The target is a bacterial DUF6917 domain-containing protein.

Target sequence: MSDPYAKGMLRVHPYAKKKDVVGELVAILEGKLENRGLQLIKPISRALAEDEIHEIIVTDETDAGPGKQVNRIAYLAFFEVKGGGVIVAGDPVFLKGKLLGHIAGFDETHMPNHINIVIKSEERQSGVSIGAEIGQQLLIKSPD

Starting binder: GFNINPEGLYEKVKERIKEIKNPKLRRSVEAFLKALGGDDEEFAIKLESFANSLPPEKKEELKRFLEEVQQ

Predicted structure:
């Protein structure tokens, strides 16, 4: 019952760490909506493959998460996957090394064509508002 | 402003995409064709959103292209 290994393993997932997903912005977006009605799917993860194109949407709703509806959004960008992998709710998302927010969940209204990847951030800013540019690298990492 | 008629827009753009001369602009529009799959209303909304992110020269090039394909 005093097994430090068992307690350590419950708090840390060293062998479960997934590889980073790398994207490149291909279109920058402008716009905000207050009542978008995005229904995030209940599954907490999605696999992205190289060459797929997906959309990043930002919300400032603190309750946003799998299975929740999200209304307050800003459009950020479309990106092309350059290094594929699994993305998971809670993953931090970086643009040029700067933290944008954490994945809140996914909207699949536009499948099979693309996923809306919704991130939570304290500020609901569009791609234009944060100064995003075509060609910039997007990185989705495992949480620390 | 930048006025886009969504009716039939996806297919009209798809047929004439190679007429966009700026390579980066063409790549972005190609990404929209791939990502939005024939949904004219969403395609028009996202093209307008994208157009509002562009510097004036590229915005004007896109505007001229869209006017031409919608004739």

All structures and binding effects here are computed predictions, not experimental measurements.

## Design 1

What does E42D do in the binder's helix 3?

Predicted binding is greatly reduced. Asp42 rests against target His110 as the glutamate did, and avoids the like charge of target Glu55. However, binder Ser49 and Asn52 each lose a contact with target Glu30, suggesting that the helix shifts.

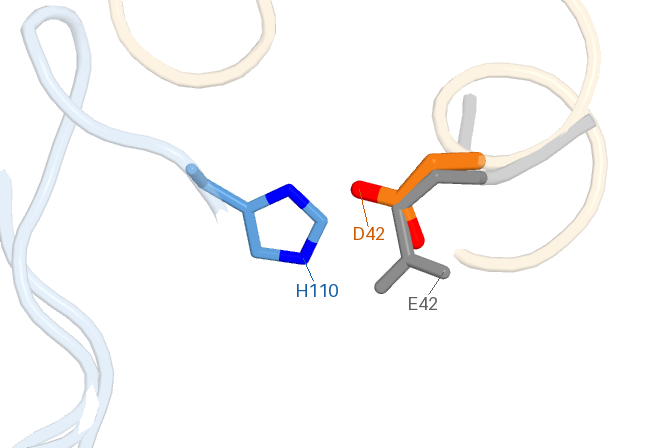
E42D beside target His110, with the old side chain gray, the new one orange and target residues blue. Only one of the repeated predictions is pictured each time, with dashes for its possible hydrogen bonds; the text goes by what most predictions agree on, which may be fewer bonds.

## Design 2

How do F2L and F50L fare together?

They improve predicted binding, and this design becomes the template for further swaps. Loop position 2 has no lasting target contact either way. In helix 3, Leu50 only grazes target Ala27, where Phe50 packed. The smaller side chain may let its neighbours settle closer: binder Lys24, Ser28 and Ser53 now meet target Ile134, Ala27 and Leu29, respectively.

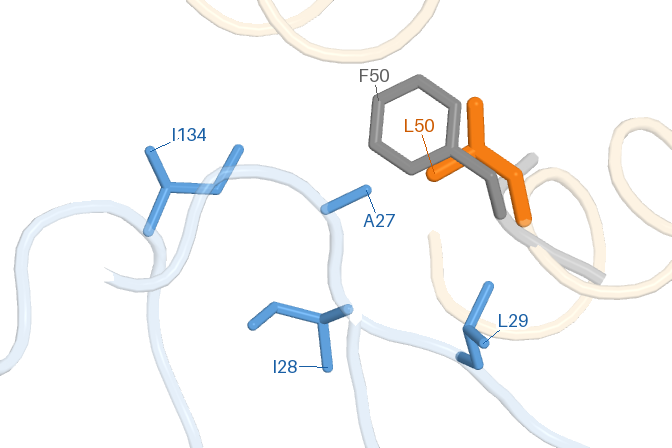
F50L with target Ala27, Ile28, Leu29 and Ile134.

## Design 3

What happens with L36F in helix 2?

Predicted binding is reduced, so the template stays. Leu36 lies against target Phe78, whereas the new ring meets target Ile53. Binder Ser49 also loses its backbone hydrogen bond to target Glu30, and binder Ser53 its packing against target Ile28.

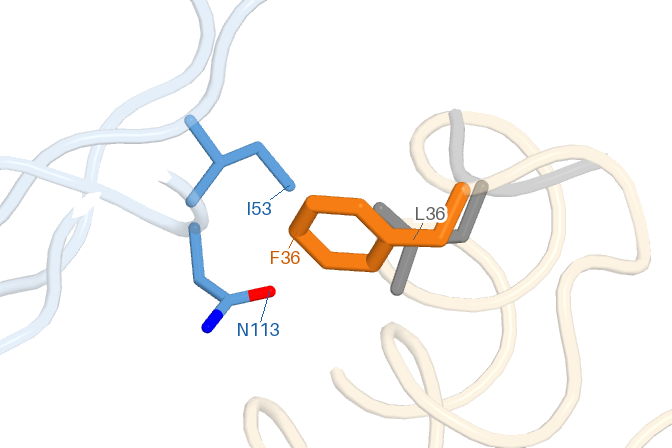
L36F near target Ile53 and Asn113, with the old binder overlaid on the new pose.

## Design 4

What comes of combining K24E, F32L and K58E?

Predicted binding is improved, and all three enter the template. In helix 2, Leu32 keeps the ring's contact with target Phe78 but gives up target Ala27 and Leu29, while binder Glu24 only brushes target Ile134. Position 58 stays outside the interface. Binder Glu42 gains a hydrogen bond to target His110, which may help, but no single swap can be credited.

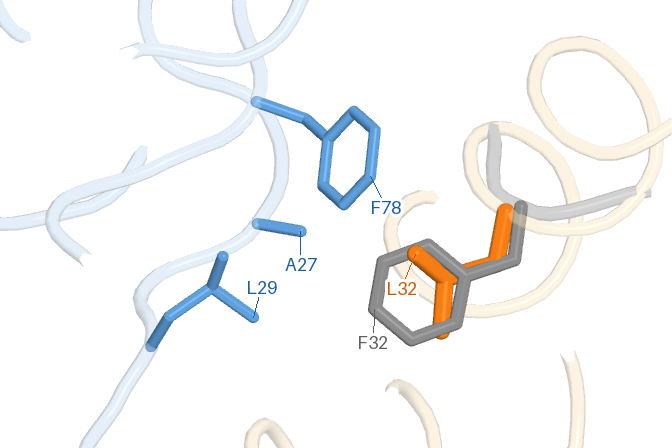
F32L with target Ala27, Leu29 and Phe78.

## Design 5

What if two serines turn hydrophobic, through S28L and S53V?

Predicted binding is sharply reduced, and the binder cannot be placed reliably. In the template, Ser28 and Ser53 hydrogen-bond to the backbone of target Val26 and Ile28, respectively. Neither replacement has a hydroxyl, and both add bulk, either of which could explain the loss.

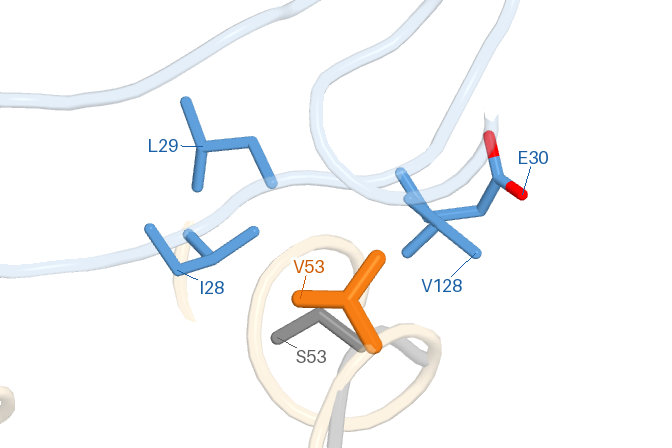
S53V overlaid on the template's pose, near target Ile28, Leu29, Glu30 and Val128.

## Design 6

How does the template respond to A31V, A35L and G37L?

Its predicted binding is greatly reduced. Leu35 keeps the alanine's contacts and loop residue Leu37 reaches target Asn113, but Val31 hardly meets target Val26. Binder Arg27 loses its salt bridge to target Glu24, and binder Ser28 lets go of target Val26 and Ala27. The combined bulk may lift part of helix 2.

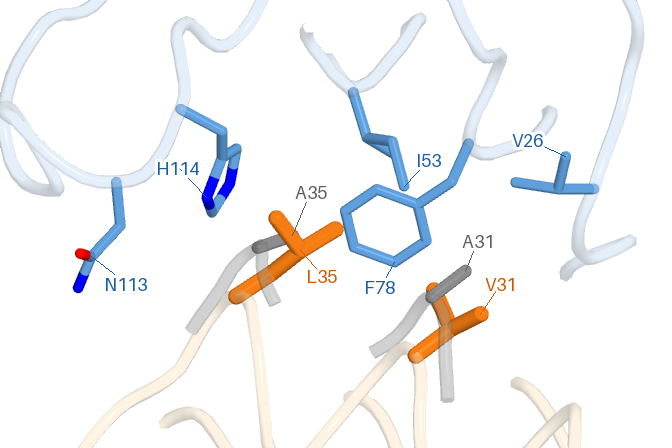
A35L and A31V with target Val26, Ile53, Phe78, Asn113 and His114.

## Design 7

What does S53L do alone?

It greatly reduces predicted binding and leaves no dependable bound arrangement. Binder Ser53 fits against target Ile28 and Leu29 while hydrogen-bonding to the Ile28 backbone. This spot on helix 3 appears to need a small polar side chain.

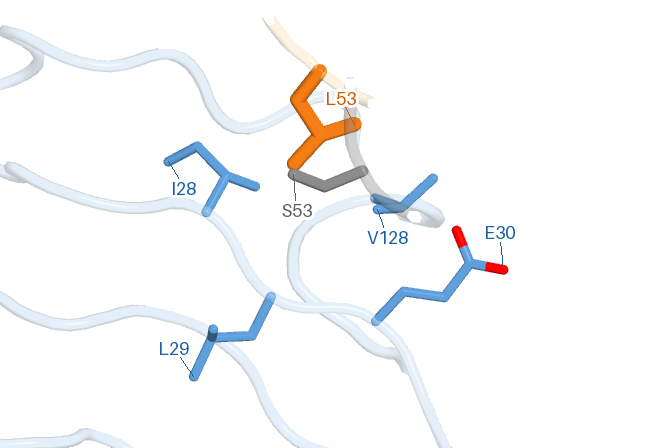
S53L with target Ile28, Leu29, Glu30 and Val128.

## Design 8

And S49L, one turn earlier on that helix?

Predicted binding is improved, and Leu49 joins the template. It gives up the serine's side-chain hydrogen bond to target Glu30 but keeps the bond between their backbones. Its packing extends from target Leu29 to Tyr75, a hydrophobic patch that plausibly suits leucine. Binder Leu36 and Asn52 also gain hydrogen bonds to target Asn113 and Glu30, respectively.

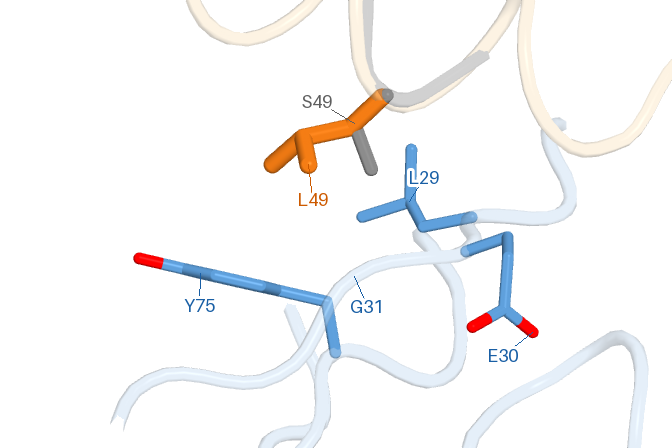
S49L with target Leu29, Glu30, Gly31 and Tyr75.

## Design 9

What happens when E24D accompanies L36F?

Predicted binding is essentially unchanged, and neither swap is kept. Binder position 24 still just skims target Ile134. Phe36 packs against target Phe78 and His114 but loses the backbone hydrogen bond to target Asn113, possibly an even trade.

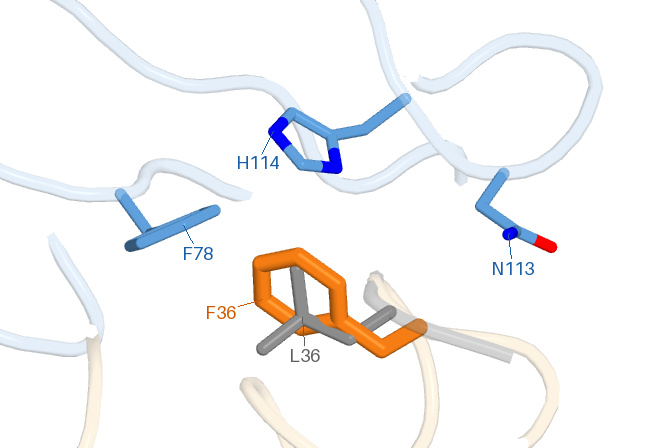
L36F with target Phe78, Asn113 and His114.

## Design 10

Where do R27I, A35H and L49W lead?

Predicted binding is heavily reduced, with no trustworthy placement of the binder. Isoleucine cannot form Arg27's salt bridge to target Glu24. Rings may also crowd the sites where binder Ala35 meets target Ile53, Phe78 and His114, and binder Leu49 meets target Leu29 and Tyr75.

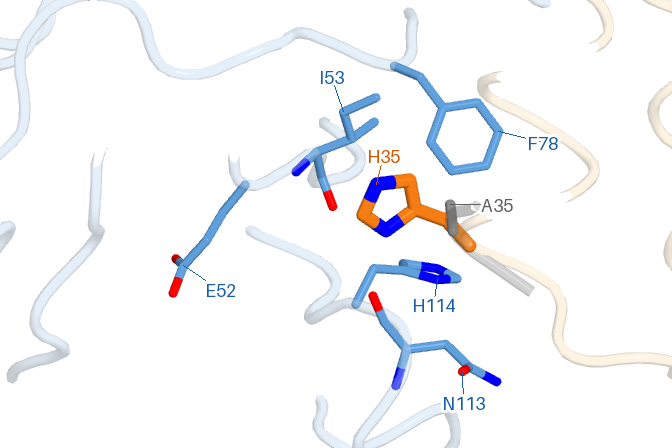
A35H with target Glu52, Ile53, Phe78, Asn113 and His114.

## Design 11

What about R27M, L32R and L50Y?

Together they greatly reduce predicted binding, and the binder's position becomes uncertain. Met27 lacks the charge to pair with target Glu24, Arg32 brings a charge to where leucine touched target Phe78, and Tyr50 adds bulk near target Ala27. Any of these could contribute.

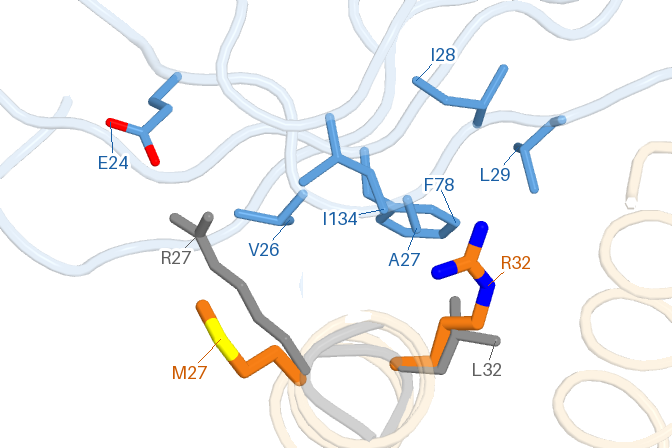
R27M and L32R overlaid on the template's pose, with target Glu24, Val26, Ala27, Leu29 and Phe78.

## Design 12

How does helix 2 take L32H, A35I and L36F?

Predicted binding is strongly reduced, though the contacts do not show why. His32 still meets target Phe78, and Ile35 retains the alanine's partners. Phe36 even adds packing against target Phe78 and His114 while keeping its backbone hydrogen bond.

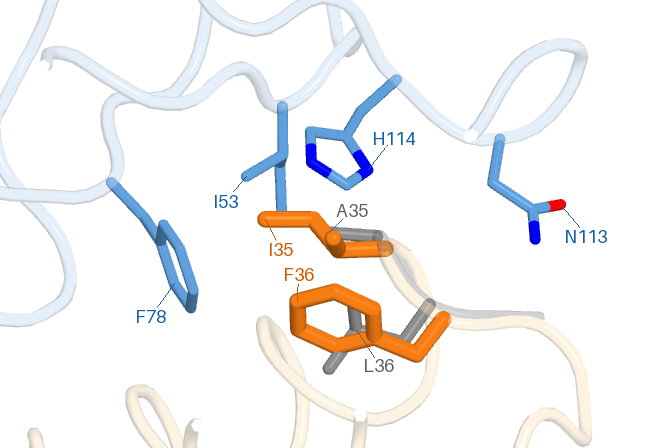
A35I and L36F with target Ile53, Phe78, Asn113 and His114.

## Design 13

What is the effect of S28Y with E42L?

The pair greatly reduces predicted binding. Tyr28 lies against target Ile134 instead of bonding to target Val26, and Leu42 touches target His110 without the glutamate's hydrogen bond. Binder Arg27 loses its salt bridge too, so missing polar contacts are a plausible cause.

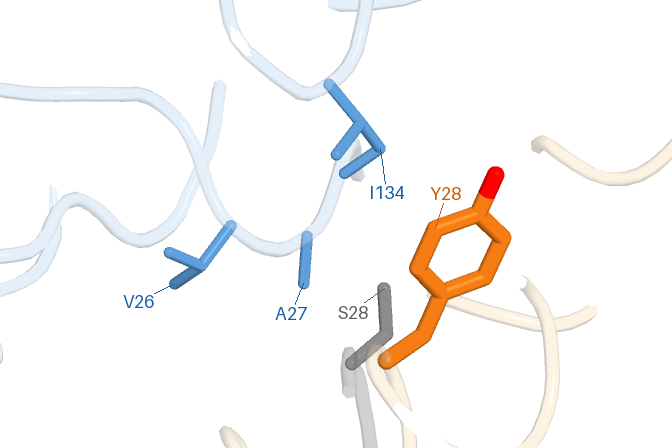
S28Y with target Val26, Ala27 and Ile134.

## Design 14

What if R27H is paired with E42D?

Predicted binding is about the same, and the template stands. His27 loses the salt bridge to target Glu24 but also escapes the like charge of target Lys82, which may compensate. Asp42 hydrogen-bonds to target His110, as it did not in design 1, so its effect seems to depend on its surroundings.

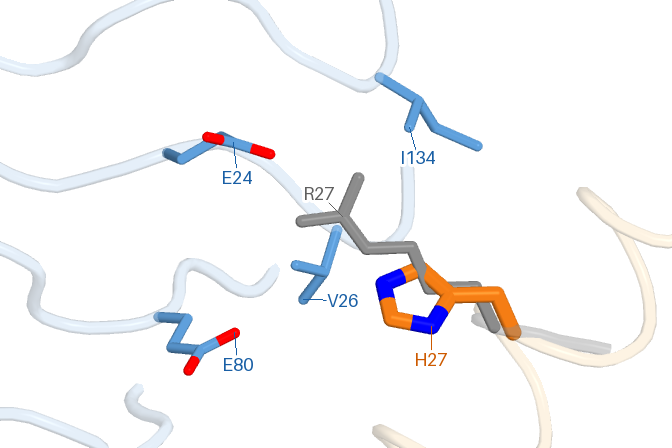
R27H with target Glu24, Val26, Glu80 and Ile134.

## Design 15

How do K34A, L36I and L50F compare with the template?

They leave predicted binding roughly unchanged and are not carried forward. Ala34 loses the lysine's hydrogen bond to the target's Asp51 backbone, while Ile36 keeps its backbone bond to target Asn113. New packing of binder Phe50 and Leu32 against target Ala27 may offset the loss.

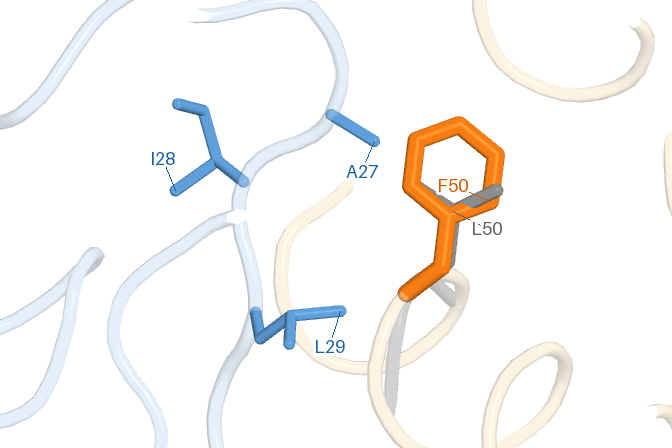
L50F with target Ala27, Ile28 and Leu29.

## Design 16

What follows from trimming two side chains with S28G and L49V?

Predicted binding is reduced. Gly28 loses the hydrogen bond to target Val26 and most contact with target Ala27. Val49 keeps the leucine's partners, so the missing serine is the likelier cause, although neither swap is tested alone.

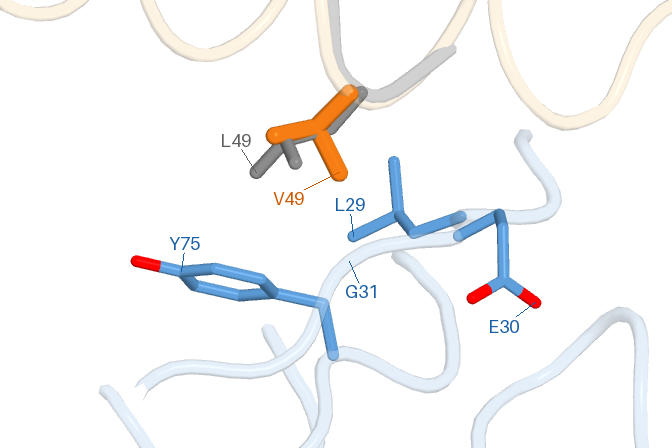
L49V with target Leu29, Glu30, Gly31 and Tyr75.

## Design 17

What do K34F, A35Q and K46L do together?

They reduce predicted binding. Gln35 preserves the alanine's contacts, but Phe34 gives up target Asp51 and Ile53. Leu46 still touches target Phe78 yet cannot form the lysine's salt bridge to target Glu55. Losing both lysines' polar links may account for the decline.

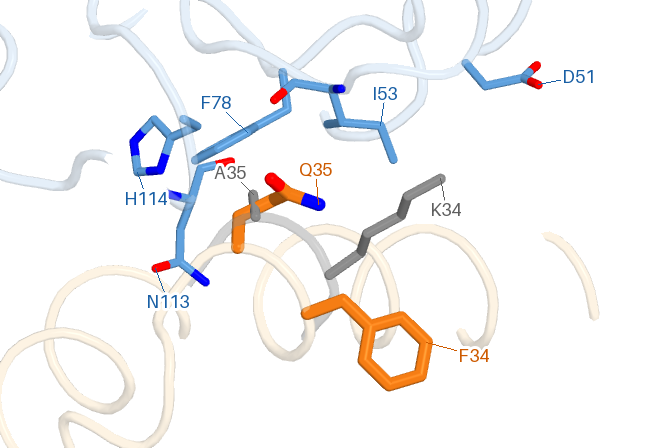
A35Q and K34F with target Asp51, Ile53, Phe78, Asn113 and His114.

## What the target wants

Which design comes out best?

Design 8 does, with predicted binding greatly improved over the start and a confidently modelled interface. It carries F2L, K24E, F32L, S49L, F50L and K58E.

Final binder: GLNINPEGLYEKVKERIKEIKNPELRRSVEALLKALGGDDEEFAIKLELLANSLPPEEKEELKRFLEEVQQ

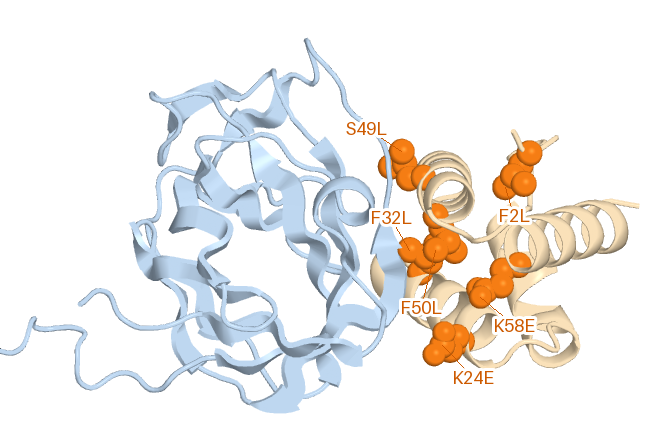
The final complex, with the target pale blue, the binder pale orange and side chains that differ from the start as orange spheres.

What do the predictions favor in a binder?

They favor helices 2 and 3 combining hydrogen bonds to the target's backbone with moderate hydrophobic packing. Binder positions 28 and 53 suit serine, which bonds to target Val26 and Ile28. Position 49 suits leucine against target Leu29 and Tyr75, the only gain traced to a single swap. Leucine also serves at binder positions 32, 36 and 50, though 36 and 50 tolerate alternatives in some combinations.

Alanine is preferred at binder positions 31 and 35: every design enlarging them has reduced predicted binding, though always alongside other swaps. The predictions also support keeping binder Lys46 opposite target Glu55 and binder Glu42 beside target His110, while binder Arg27 and Lys34 appear more replaceable. They argue against trading either anchoring serine for a hydrophobic residue, and against adding bulk along helix 2 just to make more contacts.